# Mutating a minibinder against the phage-associated protein ECs1072

The surface that this minibinder covered on its target, an ECs1072 family phage-associated protein from Enterobacterales, consisted mostly of helices. One part combined a tyrosine and a threonine with a loop bearing proline and histidine. In another, helices from near both ends of the chain presented aromatic and aliphatic side chains among polar ones.

Target sequence: MNDYVNLFRELKPGLLDFYGTNESYVTYNPHAPLTLKYRTHLHHLLLIEMVLKQHRNKYKKSISDLSGIKALHHMVFLKTNWKPEEIRTTPINDLLFVLQDEINTEGLPEEDRNYLKTILNNDSPPKIDLASYTGWQIAEGDQHLDNQW

Starting binder, 65 residues: SERERGYRFFQARYDEAVRLLRDEPDKLTDDERENAELNVKYYGSKLDNFDSDPLMDLFISFLFA

Predicted complex (target, then binder):
Amino acid sequence: MNDYVNLFRELKPGLLDFYGTNESYVTYNPHAPLTLKYRTHLHHLLLIEMVLKQHRNKYKKSISDLSGIKALHHMVFLKTNWKPEEIRTTPINDLLFVLQDEINTEGLPEEDRNYLKTILNNDSPPKIDLASYTGWQIAEGDQHLDNQW
Amino acid sequence: SERERGYRFFQARYDEAVRLLRDEPDKLTDDERENAELNVKYYGSKLDNFDSDPLMDLFISFLFA
């Protein structure tokens, strides 16, 4: 099974509940505004986890442990030179704001980039407040991925 | 097979959208007509690229996951 399918399957139930919808509705109504918000939110979470997987792979020979949130913190450190303790005490939404230019499809492997571009290719994408949904621990998706080092 | 299920799903959704626009255009509200037009484009693209899209199996897996 593709490792993104496992992560996708784990992400869906919480978001369906958060948006007050169900699998049948979003499957049969792909153009509905509610479905677009759900899909956009789901795929932004997937994008974050893919970017973190790519970052972990880049540093897989390092002695540093980049599991979970540590990959996100390391990206913030590389961009800002903030002290590690300041990063660790910064709310996740502020870290994502700092990394908004790094969390995109352009740095992903071609297959991952093409998938997300196909799904997120919308001229007027809905705005998503990632902070409003707390049912998923951002950056903790690596346990659901095939870690092919 | 889940891949065959995906193809049949896309085909059924495409065919119904085309039927509505061809056979029942005067029975559609503006919103229903727009939705049918979006379905023709959306599912038509899935069908056109079904064999060539290297991520089709993944998309179908997500669709029915």

All structures and binding outcomes described here came from computation, and none was measured. Each mutant carried one mutation and was compared with the parent sequence, meaning the best design up to that point.

## Glycine in place of Leu38

Leu38, in the binder's second helix, packed against His31 in the target loop. With glycine in its place, predicted affinity decreased sharply, and no reliable bound arrangement emerged. Glycine offers no side chain for packing and tends to destabilize helices, either of which could have mattered.

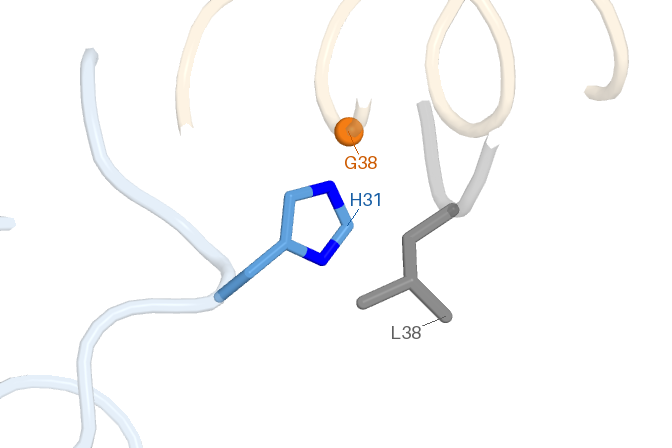
Glycine in place of binder Leu38 near target His31, with the old side chain in gray, the new residue in orange and the target in blue. Dashes in these pictures mark polar contacts in a single prediction; the text counts only contacts that most of the models share.

## Tyrosine in place of Leu38

The same leucine, resting on target His31, was next replaced by tyrosine. This mutant was predicted to bind far more weakly and could not be placed on the target with confidence. Since both removing and enlarging the side chain were costly, the position probably depended on leucine's particular size and shape.

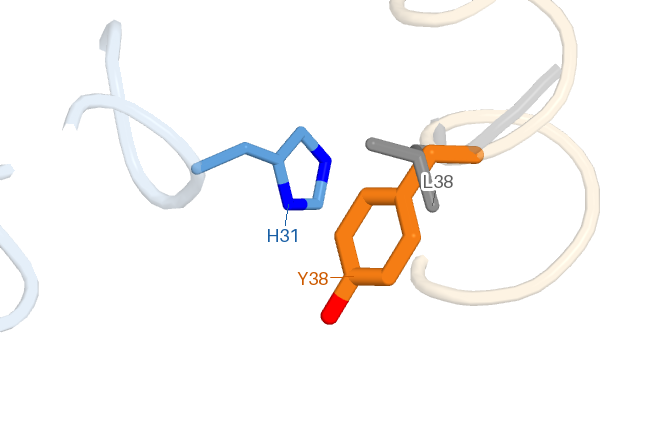
Tyrosine in place of binder Leu38, overlaid on the parent's pose, with target His31.

## Isoleucine in place of Leu55

Leu55, in the binder's third helix, lay against target Asn114. Isoleucine in its place increased predicted affinity. The new side chain kept that contact and also packed against target Tyr115 and Thr118. Isoleucine is the same size as leucine but branches nearer the backbone, which may have suited the contour of this target helix. The mutant became the parent sequence.

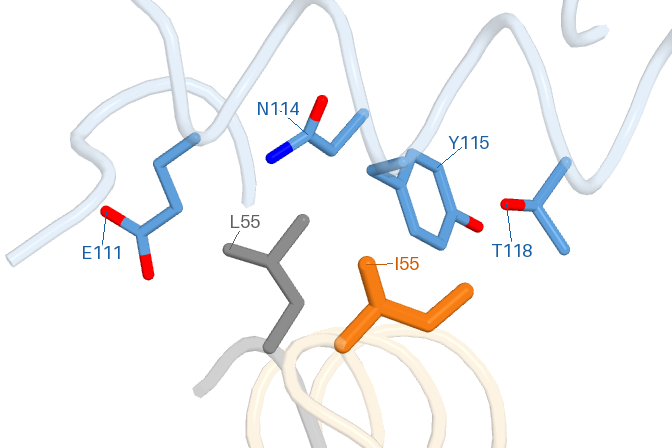
Isoleucine in place of binder Leu55, with target Glu111, Asn114, Tyr115 and Thr118.

## Glutamate in place of Phe62

Phe62, also in the third helix, packed among Tyr4, Val5, Phe8, Leu46 and Tyr115 of the target. When glutamate took its place, the binder was predicted to bind much worse. The pose shifted, and Glu62 packed against only Phe8 and Tyr115, forming a hydrogen bond to the latter. One such bond probably could not repay the cost of putting a charge in a hydrophobic pocket and losing the ring that filled it.

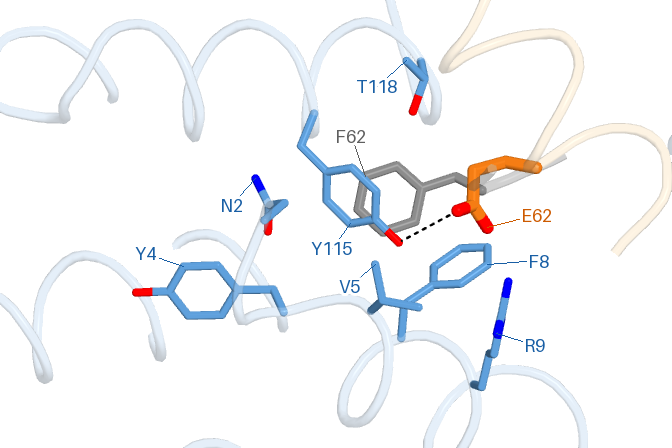
Glutamate in place of binder Phe62, with target residues including Tyr4, Val5, Phe8 and Tyr115.

## Glutamine in place of Asn39

Asn39, in the binder's second helix, formed a hydrogen bond with target His31. Glutamine in its place brought a large decrease in predicted affinity, leaving no trustworthy model of the complex. Both residues end in an amide, but glutamine's extra methylene may have carried that group out of position for the bond.

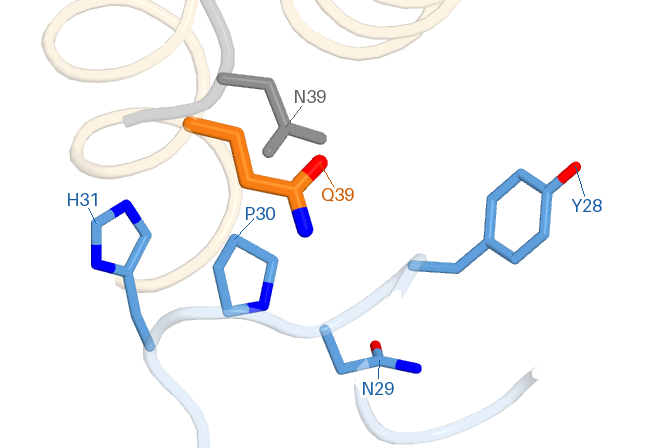
Glutamine in place of binder Asn39, with target Tyr28, Asn29, Pro30 and His31.

## Alanine in place of Tyr43

Tyr43, one turn farther along the binder's helix, only grazed target Thr27 and Pro30. The mutant with alanine here was predicted to bind far worse. Its position on the target was uncertain. Such light contacts did not explain the loss, although the ring may have supported neighboring side chains or the binder's own fold.

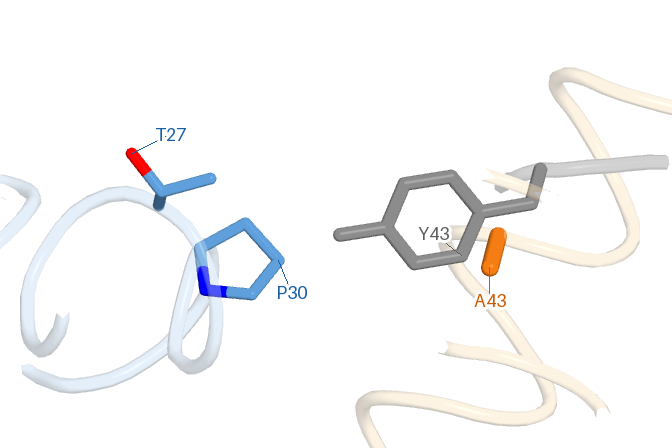
Alanine in place of binder Tyr43, with target Thr27 and Pro30.

## Glutamate in place of Ser61

Ser61, in the binder's third helix, made only marginal contact with target Val5 in the parent sequence. Predicted affinity decreased with glutamate in its place. Glu61 did pack against Val5, but binder Ile55 lost its contacts with target Tyr115 and Thr118, and binder Leu58 traded target Glu111 for Asn114 and Thr118. The larger side chain may have disturbed how the helix was seated.

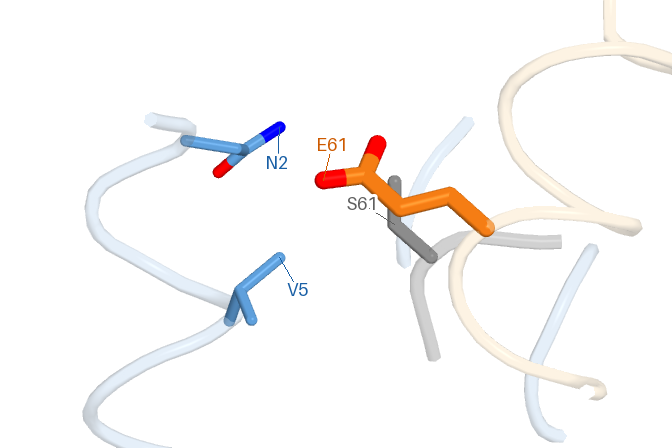
Glutamate in place of binder Ser61, with target Asn2 and Val5.

## Leucine in place of Asn35

Asn35, in the binder's second helix, just brushed target His31. With leucine substituted, the binder was predicted to bind much more weakly. Leu35 touched His31 just as lightly, while the third helix lost packing against target Glu111, Tyr115 and Ile119 and gained some against Thr118. Nothing in the local contacts accounted for these changes.

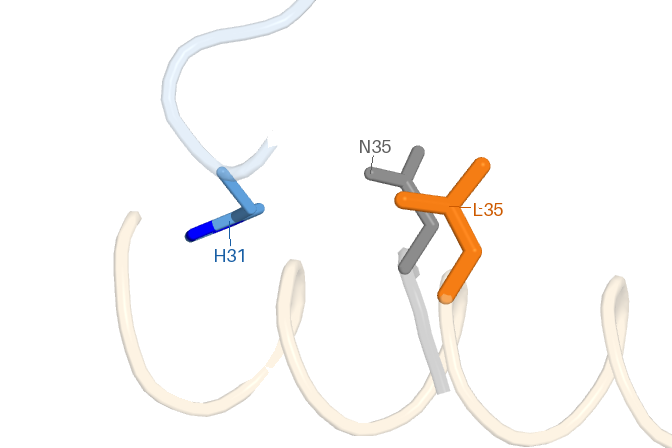
Leucine in place of binder Asn35, with target His31.

## Leucine in place of Lys46

Lys46, in the binder's second helix, had no consistent contact with the target. The mutant with leucine in its place was predicted to bind more tightly. The new leucine had no consistent target contact either, so direct packing did not explain the gain. It may have steadied the binder's fold, or the removal of a positive charge may have helped. This mutant, which retained Ile55, became the parent sequence.

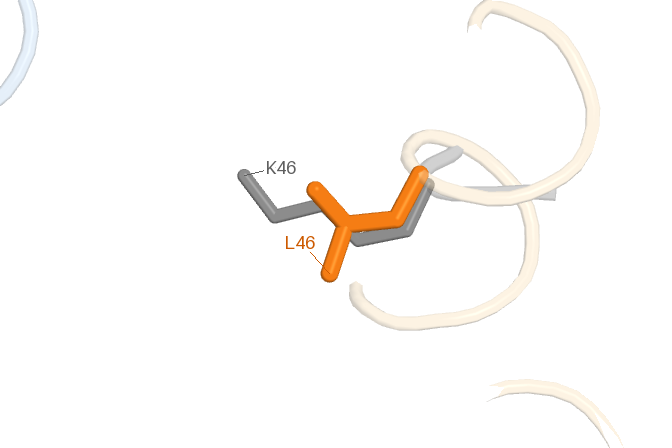
Leucine in place of binder Lys46, with no target residue near enough to be drawn.

## Phenylalanine in place of Leu38

Binder Leu38, still packed against target His31, was exchanged for phenylalanine. Predicted affinity decreased steeply, and no dependable pose was found. Phenylalanine lacks tyrosine's hydroxyl, so that group alone was unlikely to explain the earlier result. A rigid aromatic ring probably fitted poorly in the space that leucine occupied.

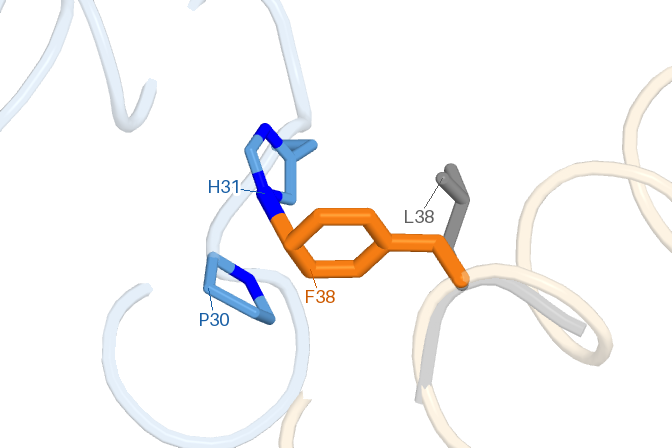
Phenylalanine in place of binder Leu38, with target Pro30 and His31.

## Alanine in place of Phe9

Phe9, in the binder's first helix, packed against target Thr27 and Tyr28. Putting alanine in its place gave a mutant predicted to bind much worse. The complex could no longer be modelled with confidence. A methyl group probably covered too little of the surface that the phenyl ring had buried.

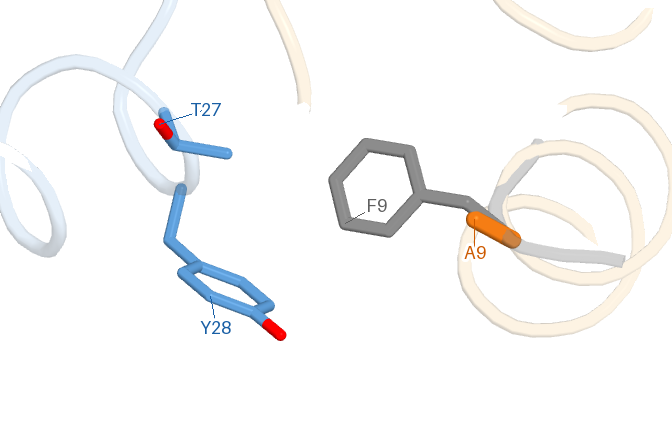
Alanine in place of binder Phe9, overlaid on the parent's pose, with target Thr27 and Tyr28.

## Phenylalanine in place of Tyr43

This mutation removed only the hydroxyl from binder Tyr43, which lightly touched target Thr27 and Pro30. The mutant was predicted to bind more weakly. Phe43 packed against Pro30, and a backbone hydrogen bond appeared between binder Phe62 and target Lys12. However, two hydrogen bonds disappeared, from binder Arg13 to the target Tyr28 backbone and from binder Asn39 to target His31. The hydroxyl may have helped organize this polar region, while keeping the ring may have made the loss milder than with alanine.

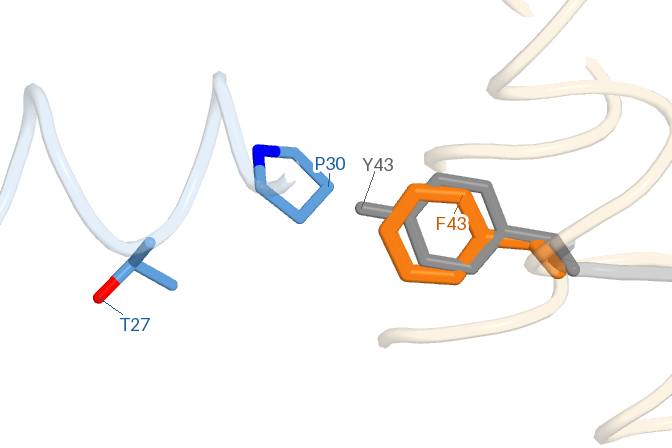
Phenylalanine in place of binder Tyr43, with target Thr27 and Pro30.

## Asparagine in place of Ser61

Asparagine was substituted for binder Ser61, at the fringe of target Val5. A large decrease in predicted affinity followed. Asn61 made only faint contact with target Asn2, while binder Ala65 gained packing against target Phe8. These changes did not explain the size of the loss, but together with the glutamate result they suggested a preference for a small residue.

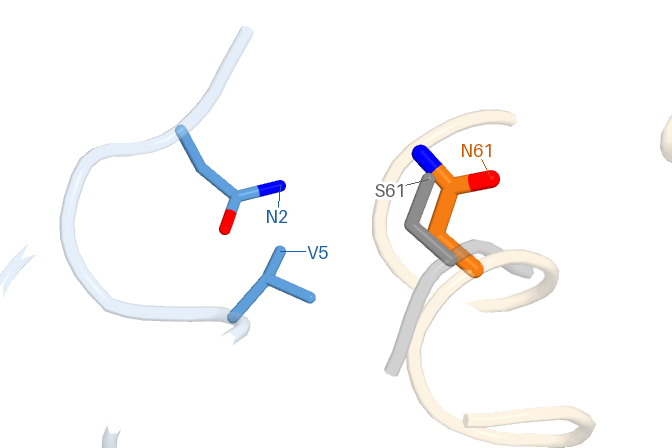
Asparagine in place of binder Ser61, with target Asn2 and Val5.

## Serine in place of Leu58

Leu58, in the binder's third helix, packed against target Asn2, Glu111 and Tyr115. With serine there, the binder was predicted to bind far more weakly. Ser58 scarcely reached target Thr118, and its neighbors rearranged. Binder Phe59 left target Tyr115 and Ile119 for Thr118, and binder Phe62 left target Tyr4 and picked up Arg39 and Leu42. Leucine's branched hydrocarbon probably helped hold both rings in position.

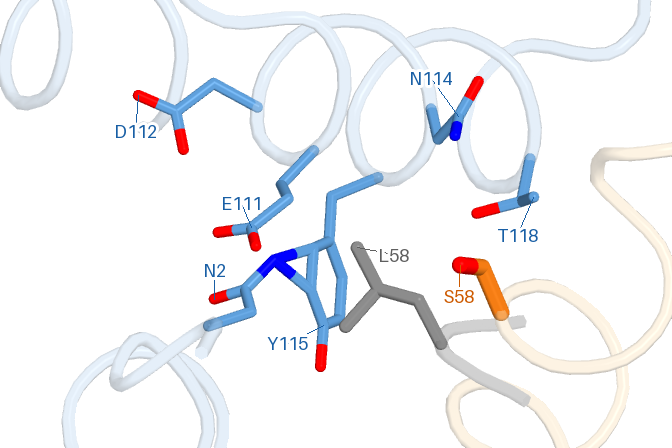
Serine in place of binder Leu58, with target residues including Asn2, Glu111, Tyr115 and Thr118.

## Histidine in place of Tyr43

Histidine took the place of binder Tyr43, at the edge of target Thr27 and Pro30. Predicted affinity decreased greatly, and the binding mode was left in doubt. A smaller polar ring was thus no substitute. Considered alongside alanine and phenylalanine, it suggested that both tyrosine's six-membered ring and its hydroxyl contributed.

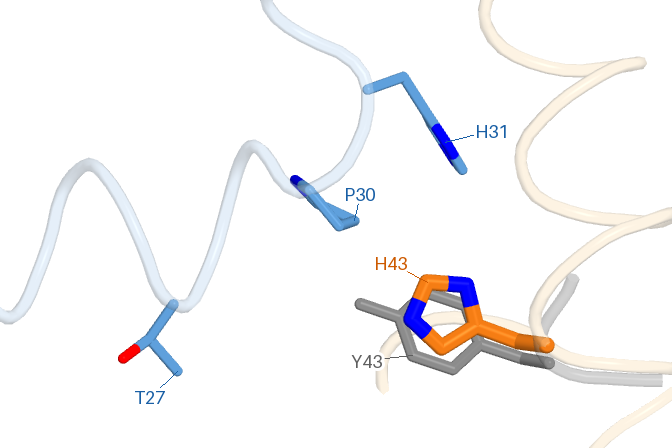
Histidine in place of binder Tyr43, overlaid on the parent's pose, with target Thr27, Pro30 and His31.

## Histidine in place of Phe62

Binder Phe62, surrounded by target Tyr4, Val5, Phe8, Leu46 and Tyr115, was changed to histidine. The mutant was predicted to bind far worse. In a shifted pose, His62 formed hydrogen bonds to target Tyr115 and Thr118 but packed only against Tyr115. As with glutamate, polar bonds seemed a poor exchange for filling the hydrophobic pocket.

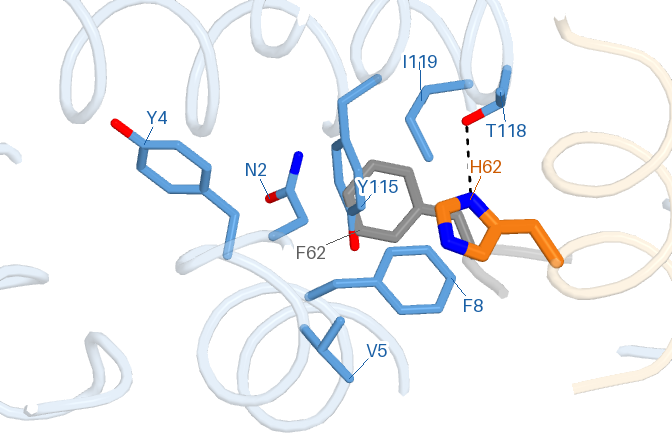
Histidine in place of binder Phe62, with target residues including Tyr4, Val5, Phe8, Tyr115 and Thr118.

## Lysine in place of Leu58

Lysine replaced binder Leu58, which lay against target Asn2, Glu111 and Tyr115. This mutation greatly decreased predicted affinity. Lys58 formed a salt bridge with Glu111 and still packed against Tyr115. Yet, as with serine, binder Phe59 lost target Tyr115 and Ile119, and binder Phe62 lost target Tyr4. The ion pair apparently could not make up for the packing that leucine supported.

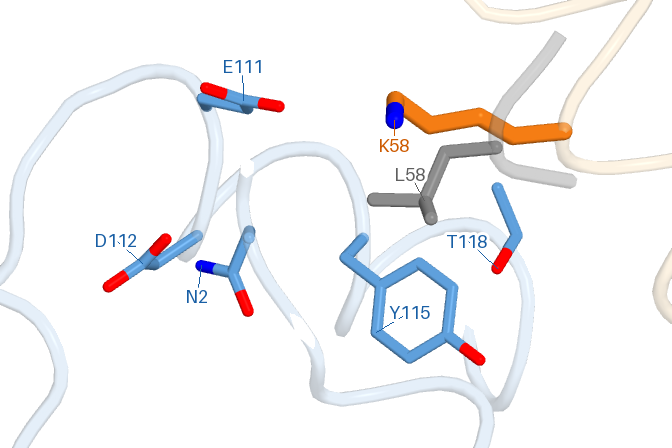
Lysine in place of binder Leu58, with target residues including Asn2, Glu111, Tyr115 and Thr118.

## The resulting binder

The best design carried isoleucine in place of Leu55 and leucine in place of Lys46. It was predicted to bind far more tightly than the starting binder, and its interface was modelled with confidence.

Final sequence: SERERGYRFFQARYDEAVRLLRDEPDKLTDDERENAELNVKYYGSLLDNFDSDPIMDLFISFLFA

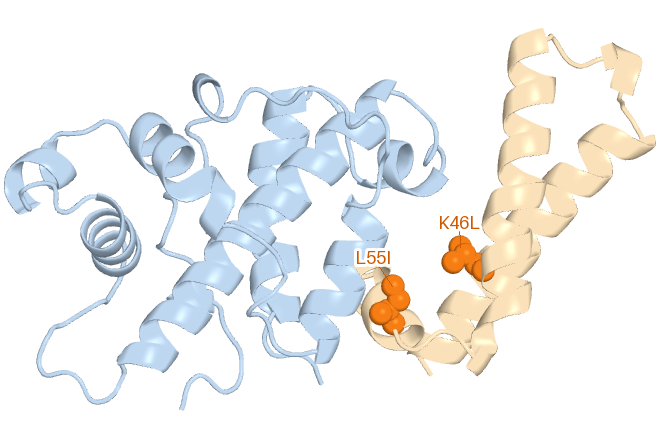
The final complex, with the target in pale blue, the binder in pale orange and the side chains that differ from the start as orange spheres.

## What the target wanted from a binder

Along the third helix, the predictions favored closely fitted hydrophobic side chains. Phe62 filled the pocket formed by target Tyr4, Val5, Phe8, Leu46 and Tyr115, while Ile55, Leu58 and the untested Phe59 covered the target helix around Tyr115. A small serine was preferred at binder position 61, and leucine over lysine at position 46, away from direct contact.

Around target Thr27, Tyr28, Pro30 and His31, the predictions favored an aromatic ring at binder position 9, leucine at 38, asparagine at 35 and 39, and tyrosine at 43. Binder Arg13 and Tyr42 also contacted this region but were not varied.

The changes to avoid, according to these predictions, were polar or charged residues at binder positions 58 and 62, even when they made new bonds, along with glycine or aromatic rings at 38 and a longer amide at 39. Light contact was no guarantee that a residue could be replaced, since every mutation tried at 35, 43 and 61 decreased predicted affinity.